Designing a nanobody against DinB

A tryptophan sits on a helix of the damage-inducible protein DinB from Alphaproteobacteria, near a stretch that mixes greasy side chains with charged ones. This patch is the target for a 114-residue nanobody, changed here by one or two replacements at a time. All structures and binding outcomes are computational estimates, and none has been measured.

Target sequence: MLLAADHVRLLARYNAWQNAQVMRAVDGVSLKLLTEDHGAFFGSILGTLNHILWADRLWLHRFGAKVATPEGSMEASTTLTPTGAAWSAERFATDGALRLWARDLHSIDLTGDLRWFSAVKGAEVSRPMALCVTHFFNHQTHHRGQVHAMLTRAGLPAPVTDLVFMPEEAQ

Starting nanobody: QVQLVESGGGLVQAEGSLRLSCLVSGDVDYIMMMGWYRQAPGKQREFVARILGSGIISYADSVRGRFTISKDNSKKTLYLQMGSLQPEDTAVYYCRLGNRDSYWGQGTQVTVSS

Predicted complex (target, then binder):
């Protein structure tokens, strides 16, 4: 399960591009609408966005990025930030940290294992580093799909998701 | 400006022990990770152990329980304590410091005789 550092950089750009569209979609939207239960796995738009942010911070910390572990358990992750504006600010900062981590990443750093204590397993676990990084982006995309569905149902703008149409970065 | 210098390699009999050191010299802005890698003749360089900036330590399955990575920040030195050495541990061992500018040491030879 080999993963190149340039692929990680591409996925970090895609993540930021997706989140920027979500930030615009939820800008100025009432807290009532953002917290309304739409029957999604984590209930609401904000709840799902908070869970992604919580998990991203946890994984980035494990990867050695300059990100503190998130407060609270996975079960409380849906309330990590209290408003869409707070979520947007914290998501933007986290995307910045992710991009810096990916920028400095070398492909050799994706070899070998990552070890951590898993609350789910109640034990230390060790998995290939490349698998963990793949899971990190897969998890984001999975739950962003749930957010996309809720945005569409709520009549809000939904992200353009096709990676092949992602704008080139100005360098 | 930043240099990594490994030491502590040598010839040892099977079941023996060695302690590798990696001295970091120069100014380092930040450290994303430090680690040990090894390369046996005719093989690719492989992961042995690392300490991430978060403090998380990981080992390759082949060395887990036999090797211990540690560092002494006051001496700017990374260590690899190698125990229960086997002939398959024979390799050149490299120290790595990862940030934007990837750094490697010159390597130190470890030879384990049967």
């Amino acid at each position: 399960m080999l993963l190149a550092a340039d692929h990680v950089r591409l996925l970090a750009r895609y993540n930021a591009w997706q989140n920027a569209q979500v930030m615009r979609a939820v800008d100025g939207v009432s807290l009532k609408l953002l917290t309304e239960d739409h029957g999604a796995f984590f209930g609401s738009i904000l709840g799902t966005l908070n869970h992604i942010l919580w998990a991203d911070r946890l994984w980035l910390h494990r990867f050695g990025a300059k990100v503190a572990t998130p407060e609270g358990s996975m079960e409380a992750s849906t309330t990590l930030t209290p408003t869409g504006a707070a979520w947007s600010a914290e998501r933007f900062a986290t995307d910045g940290a992710l991009r810096l981590w990916a920028r400095d990443l070398h492909s050799i750093d994706l070899t070998g294992d990552l070890r951590w204590f898993s609350a789910v397993k109640g034990a230390e676990v060790s998995r290939p580093m490349a698998l963990c990084v793949t899971h990190f982006f897969n998890h984001q995309t999975h739950h962003r799909g749930q957010v996309h569905a809720m945005l569409t149902r709520a009549g809000l703008p939904a992200p353009v998701t096709d990676l092949v149409f992602m704008p080139e970065e100005a360098q | 400006q930043v240099q990594l210098v490994e030491s502590g390699g040598g010839l040892v009999q099977a079941e023996g022990s060695l302690r590798l050191s990696c001295l970091v010299s120069g100014d380092v802005d930040y450290i994303m990770m430090m680690g040990w890698y090894r390369q046996a003749p005719g093989k690719q360089r492989e992961f042995v152990a690392r300490i991430l900036g978060s403090g998380i330590i990981s080992y390759a399955d082949s060395v887990r329980g036999r090797f211990t990575i540690s560092k002494d920040n006051s001496k700017k030195t990374l260590y690899l304590q190698m125990g229960s050495l086997q002939p398959e541990d024979t390799a050149v061992y490299y120290c790595r410091l990862g940030n934007r500018d990837s750094y490697w040491g010159q390597g130190t030879q470890v030879t384990v005789s049967s």

Residues are numbered sequentially along each chain, with no antibody numbering scheme. In the starting model, the binder's CDR1 loop lies by the target's Trp101 and Asp104. CDR2 meets target residues 61 to 63 and the backbone from Thr111 to Arg115, while CDR3 runs along Arg103 to Asp109. Aromatic framework residues cover the target's Ile108 and Gly112. This design is the first running best.

The first trial is R100E, in CDR3, and this form of the binder is predicted to grip the target far less tightly. The binder's Arg100 lies against the target's Arg103 and Asp104, and its backbone hydrogen-bonds to His106. Glutamate might relieve the like-charge pairing with Arg103, but it could create another with Asp104. The variant has no reliable pose to check this against.

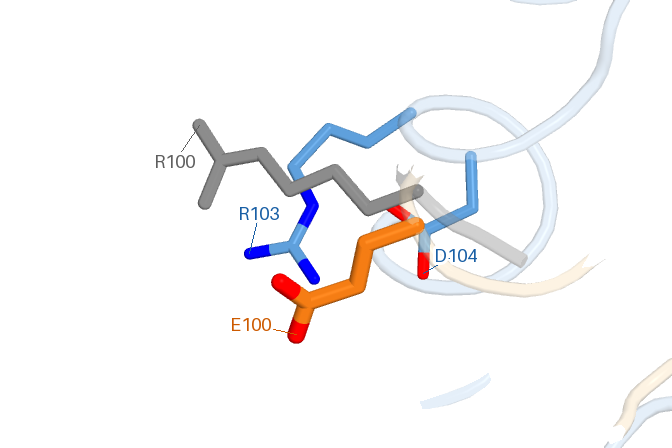
R100E laid onto the earlier pose near Arg103 and Asp104, with the old side chain gray, the new one orange and target residues blue. In every panel, a dashed line is a polar contact in that particular model; only those that persist from model to model count as bonds in the text.

With R96T/R100H, the modelled complex seems far more loosely bound. Arg96, also in CDR3, rests on the target's Ile108 and forms a salt bridge with Asp109, which a short, neutral threonine cannot do. No dependable pose emerges, and either replacement could be responsible.

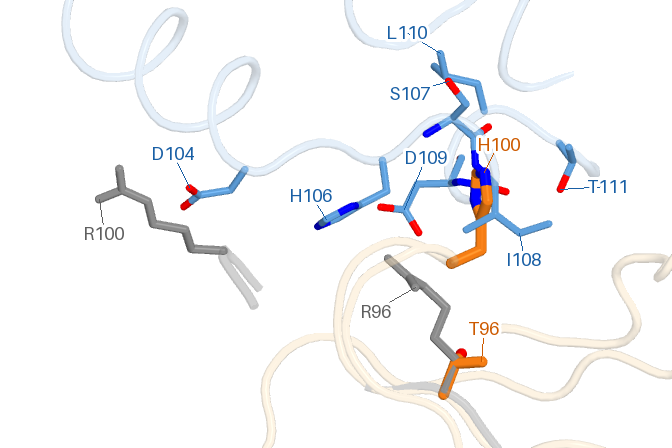
R96T/R100H laid onto the earlier pose near the target's Asp104, His106, Ile108 and Asp109.

Predicted affinity after Y30P stands far below that of the running best. Tyr30 in CDR1 hydrogen-bonds to the target's Asp104. Proline has no hydrogen to donate and constrains the loop, which may be why the binder finds no clear position.

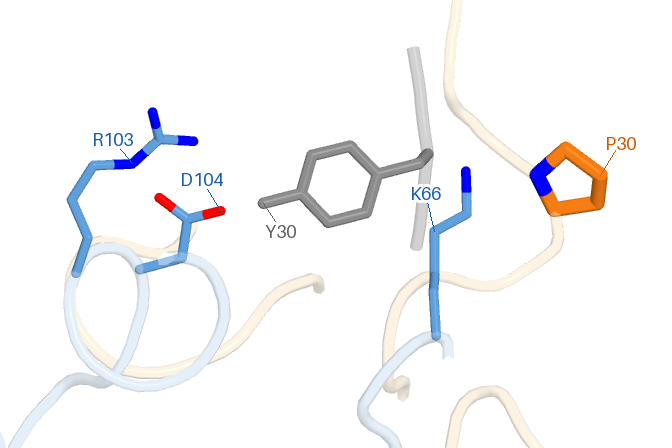
Y30P laid onto the earlier pose beside the target's Lys66, Arg103 and Asp104.

R50Q yields a binder expected to grip much less firmly. Arg50 in CDR2 hydrogen-bonds to the backbone of the target's Thr111. Glutamine can donate hydrogen bonds too, but it is shorter and uncharged, so it may fall short. Its placement is uncertain.

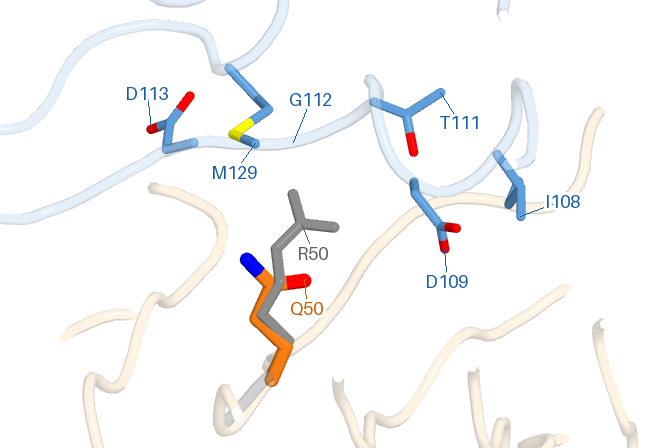
R50Q laid onto the earlier pose near the target's Asp109, Thr111 and Asp113.

The M33F form is predicted to hold the target far less tightly. Met33 in CDR1 only grazes the target's Asp109, so lost contact explains little. A rigid ring may crowd its neighbours, though there is no trustworthy pose to show it.

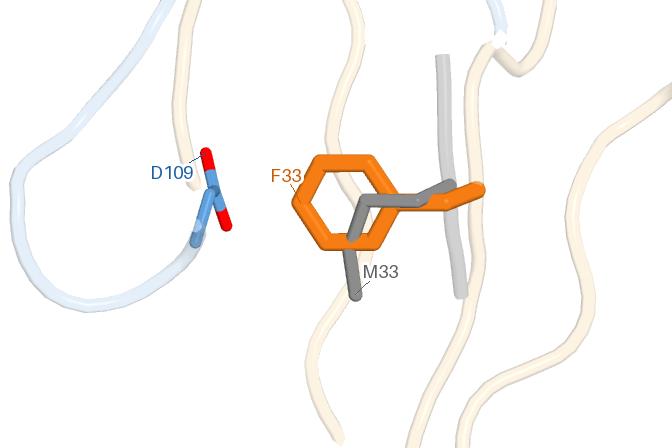
M33F laid onto the earlier pose beside the target's Asp109.

Computed affinity after R100G falls far below the running best, and the pose is unresolved. Glycine removes the side chain that lay against the target's Arg103 and Asp104 and makes the loop more flexible. Together with R100E, this suggests that arginine contributes packing or loop shape that outweighs the nearby like charge.

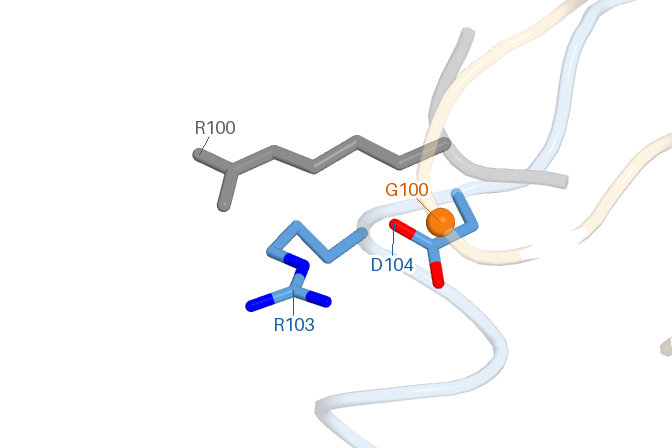
R100G beside the target's Arg103 and Asp104.

With L52D/S54K, the predicted complex seems much looser. In CDR2, Leu52 sits against the target's Phe63, while Ser54 nestles against His61 and hydrogen-bonds to its backbone. The pair puts charges at both a greasy contact and a close polar one. Without a settled pose, the blame cannot be divided.

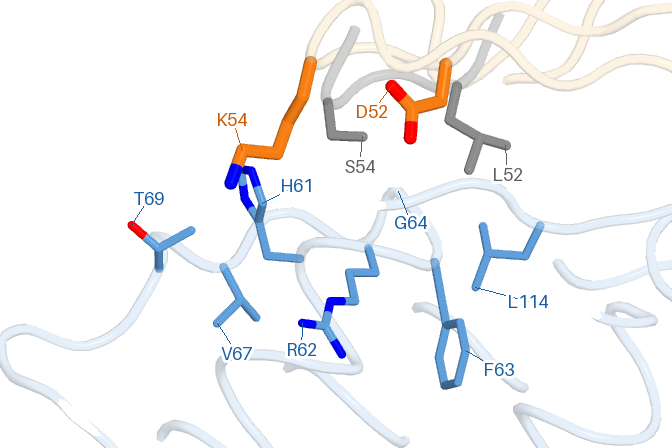
L52D/S54K laid onto the earlier pose near the target's His61, Arg62 and Phe63.

L52I yields a binder predicted to grip more firmly, and it becomes the running best. Isoleucine is just as greasy but branches closer to the backbone, and it leans on the target's Arg62 instead of Phe63. The binder's Tyr30 also trades its hydrogen bond to the target's Asp104 for one to the backbone of Gly64. The gain may come from this reseating.

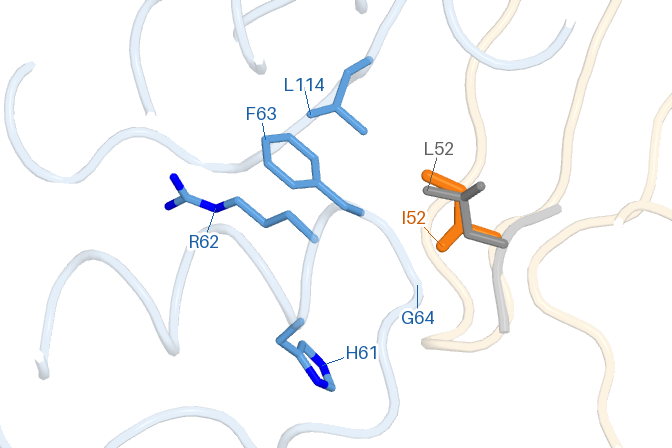
L52I among the target's Arg62, Phe63, Gly64 and Leu114.

The I52F/R100G form is expected to grip far less tightly than the new running best. Ile52's contact with the target's Arg62 and Arg100's with Arg103 and Asp104 are both at stake, and no firm pose results. R100G was already damaging alone, so this says little about phenylalanine.

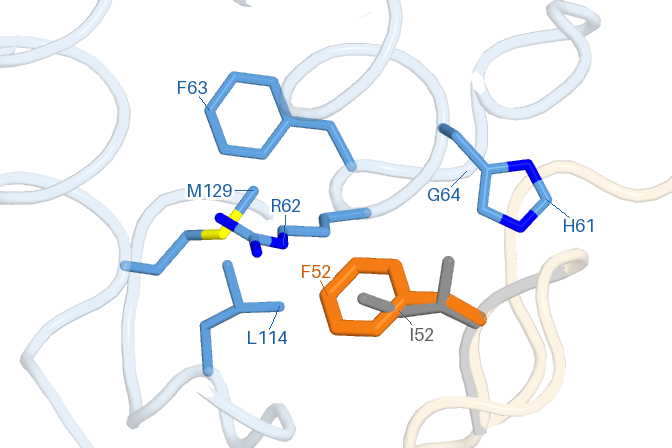
I52F, one of the two replacements, near the target's Arg62, Phe63, Leu114 and Met129.

Predicted affinity after D101G stands below that of the running best. Asp101 in CDR3 merely brushes the target's His106, and glycine makes no lasting contact. The binder's Arg100 comes away from the target's Arg103, although Arg45 now touches Ile108 and Arg96 touches His106. The aspartate may help by shaping the loop.

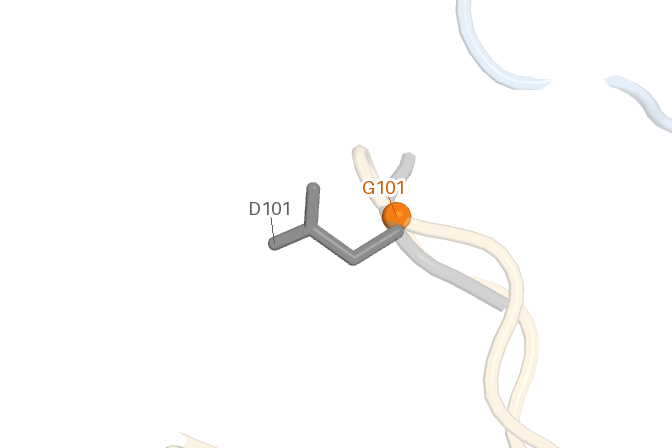
D101G, with no target residue close enough to be drawn.

With Y30L/I56L, the modelled complex seems far more loosely bound and has no reliable arrangement. Leucine cannot make Tyr30's hydrogen bond to the target's Gly64 backbone, and it lacks the ring that lay against Lys66. Position 56 in CDR2, which rests on the target's Arg62, changes shape as well, so neither replacement can be singled out.

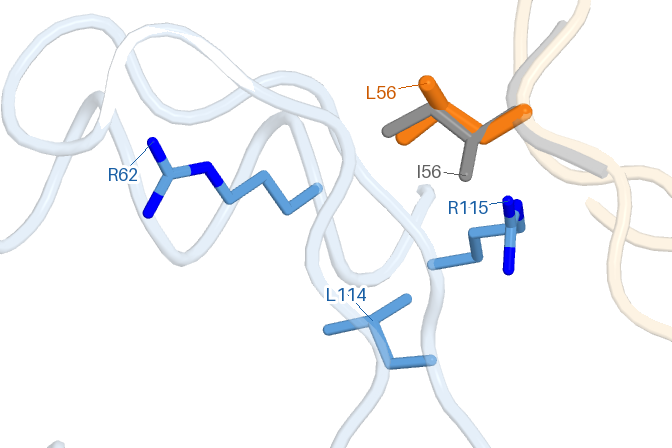
I56L, one of the two replacements, near the target's Arg62, Leu114 and Arg115.

I52F/G98R yields a binder predicted to grip far more firmly, and both replacements are carried forward. Where Ile52 touched the target's Arg62, Phe52 settles against Phe63, Gly64, Leu114 and Met129, a greasy patch suited to a broad ring. Gly98 in CDR3 had no consistent contact. Arg98 hydrogen-bonds to the backbone of the target's Trp101, lies along Leu105 and joins the binder's Arg96 in pairing with Asp109. Nearby contacts shift too: the binder's Met32 leaves Leu105, and Arg45 meets Ile108 as Arg96 leaves it. Both new side chains look useful, but neither was tried alone.

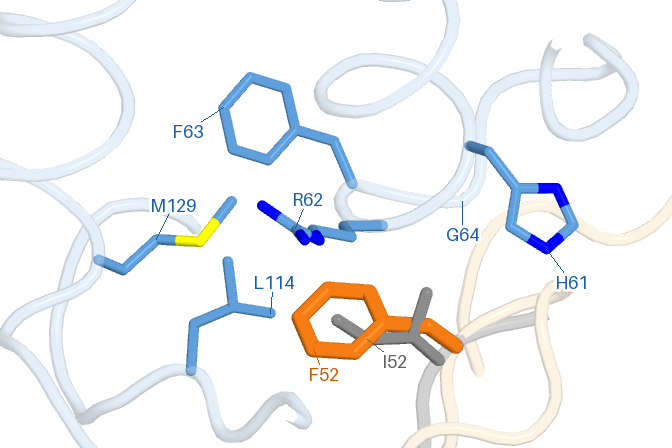
I52F, one of the two replacements, beside the target's Phe63, Gly64, Leu114 and Met129.

The M32I form is predicted to grip much less tightly than this running best. In CDR1, isoleucine touches the target's Gly64 and Trp101 just as methionine does, so local contacts do not explain the drop. Farther away, the binder's Ser102 loses its hydrogen bonds to the target's Asp104 and His106, perhaps because the stiffer, branched side chain shifts the fit.

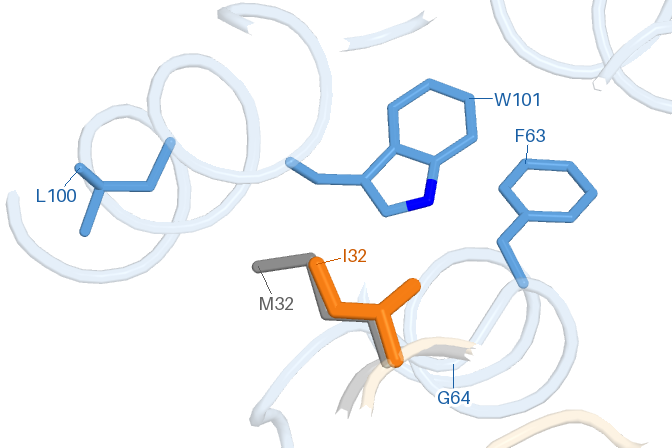
M32I beside the target's Phe63, Gly64, Leu100 and Trp101.

Computed affinity after S54E stands far below that of the running best. Serine's packing and hydrogen bond at the target's His61 disappear, and glutamate finds no stable partner despite the neighbouring Arg62. The binder's Ser102 also loses a bond to the target's Asp104 backbone. A small hydroxyl seems to suit this spot better than a long, charged side chain.

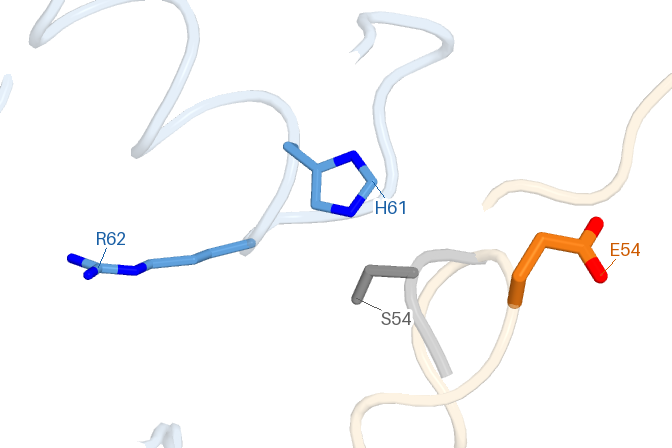
S54E beside the target's His61 and Arg62.

With R96S/R98N, the predicted complex seems far looser, with no convincing pose. Both binder arginines form salt bridges with the target's Asp109, while also lying against His106 and Leu105, respectively. Losing their charge and reach together is a likely cause.

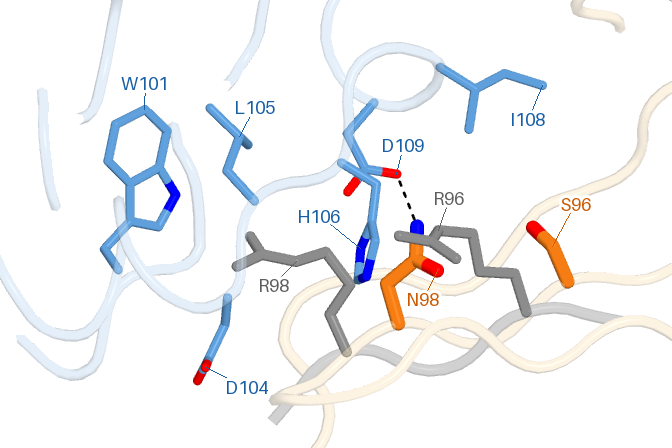
R96S/R98N near the target's Trp101, Leu105, His106 and Asp109.

S58Q yields a binder expected to grip far less firmly. Ser58 in CDR2 hydrogen-bonds to the backbone of the target's Asp113, on a strand. Glutamine may be too long for such a close approach, although its pose is too uncertain to tell.

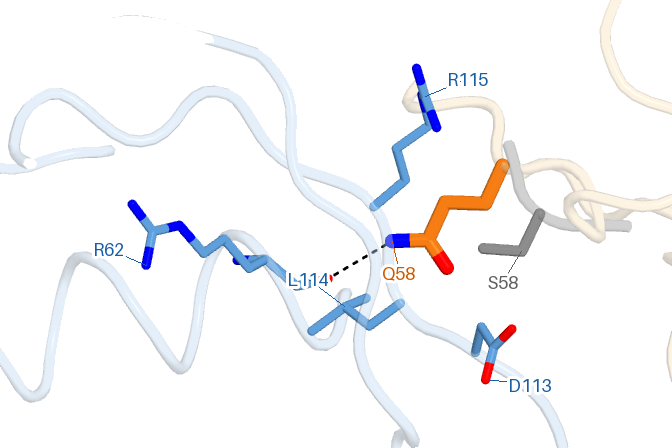
S58Q near the target's Asp113, Leu114 and Arg115.

The R98F/R100E form is predicted to hold the target far less tightly, and its position is unresolved. Phenylalanine cannot reproduce Arg98's salt bridge to the target's Asp109 or its hydrogen bond to the Trp101 backbone. Arg100 here bonds through its backbone to the target's Arg103, and R100E was damaging alone in the starting design, so the cost of R98F is unknown.

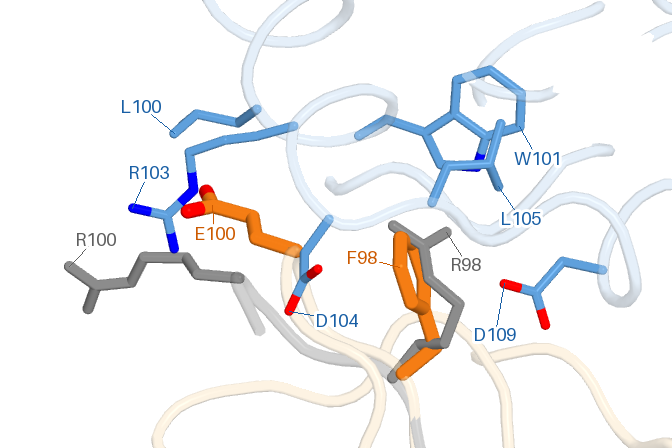
R98F/R100E laid onto the earlier pose near the target's Trp101, Arg103, Asp104 and Asp109.

The best design overall is the one from the I52F/G98R trial. It differs from the start by L52F/G98R, has a confidently modelled interface and is predicted to bind far more tightly.

Final nanobody: QVQLVESGGGLVQAEGSLRLSCLVSGDVDYIMMMGWYRQAPGKQREFVARIFGSGIISYADSVRGRFTISKDNSKKTLYLQMGSLQPEDTAVYYCRLRNRDSYWGQGTQVTVSS

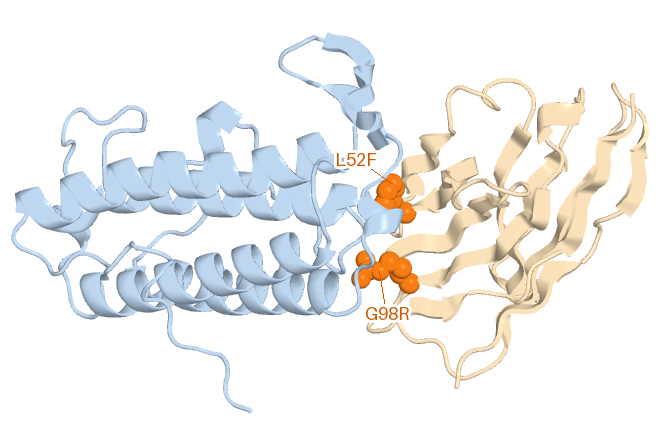
The final complex, with the target pale blue, the binder pale orange and the side chains that differ from the start as orange spheres.

The predictions favor a binder with a hydrophobic side chain at position 52 and long, positive ones at 96 and 98. The best combination puts phenylalanine against the target's Phe63, Leu114 and Met129, and arginines at Asp109. They also favor keeping hydrogen-bond donors that meet the target's backbone: Tyr30 at Gly64, Arg50 around Thr111, and small serines at 54 and 58 against His61 and Asp113. The binder's Tyr37, Arg45 and Trp104 cover the target's Ile108, and its Ser102 bonds to Asp104 and His106, though none of these positions was varied.

The changes to avoid, by these predictions, are lengthening the serines at 54 and 58, shortening Arg50, putting proline at 30, and swapping in isoleucine at 32 or phenylalanine at 33. The binder's Arg100 and Asp101 are also best kept, even though each has sat near a like charge on the target, since replacing either lowers predicted affinity.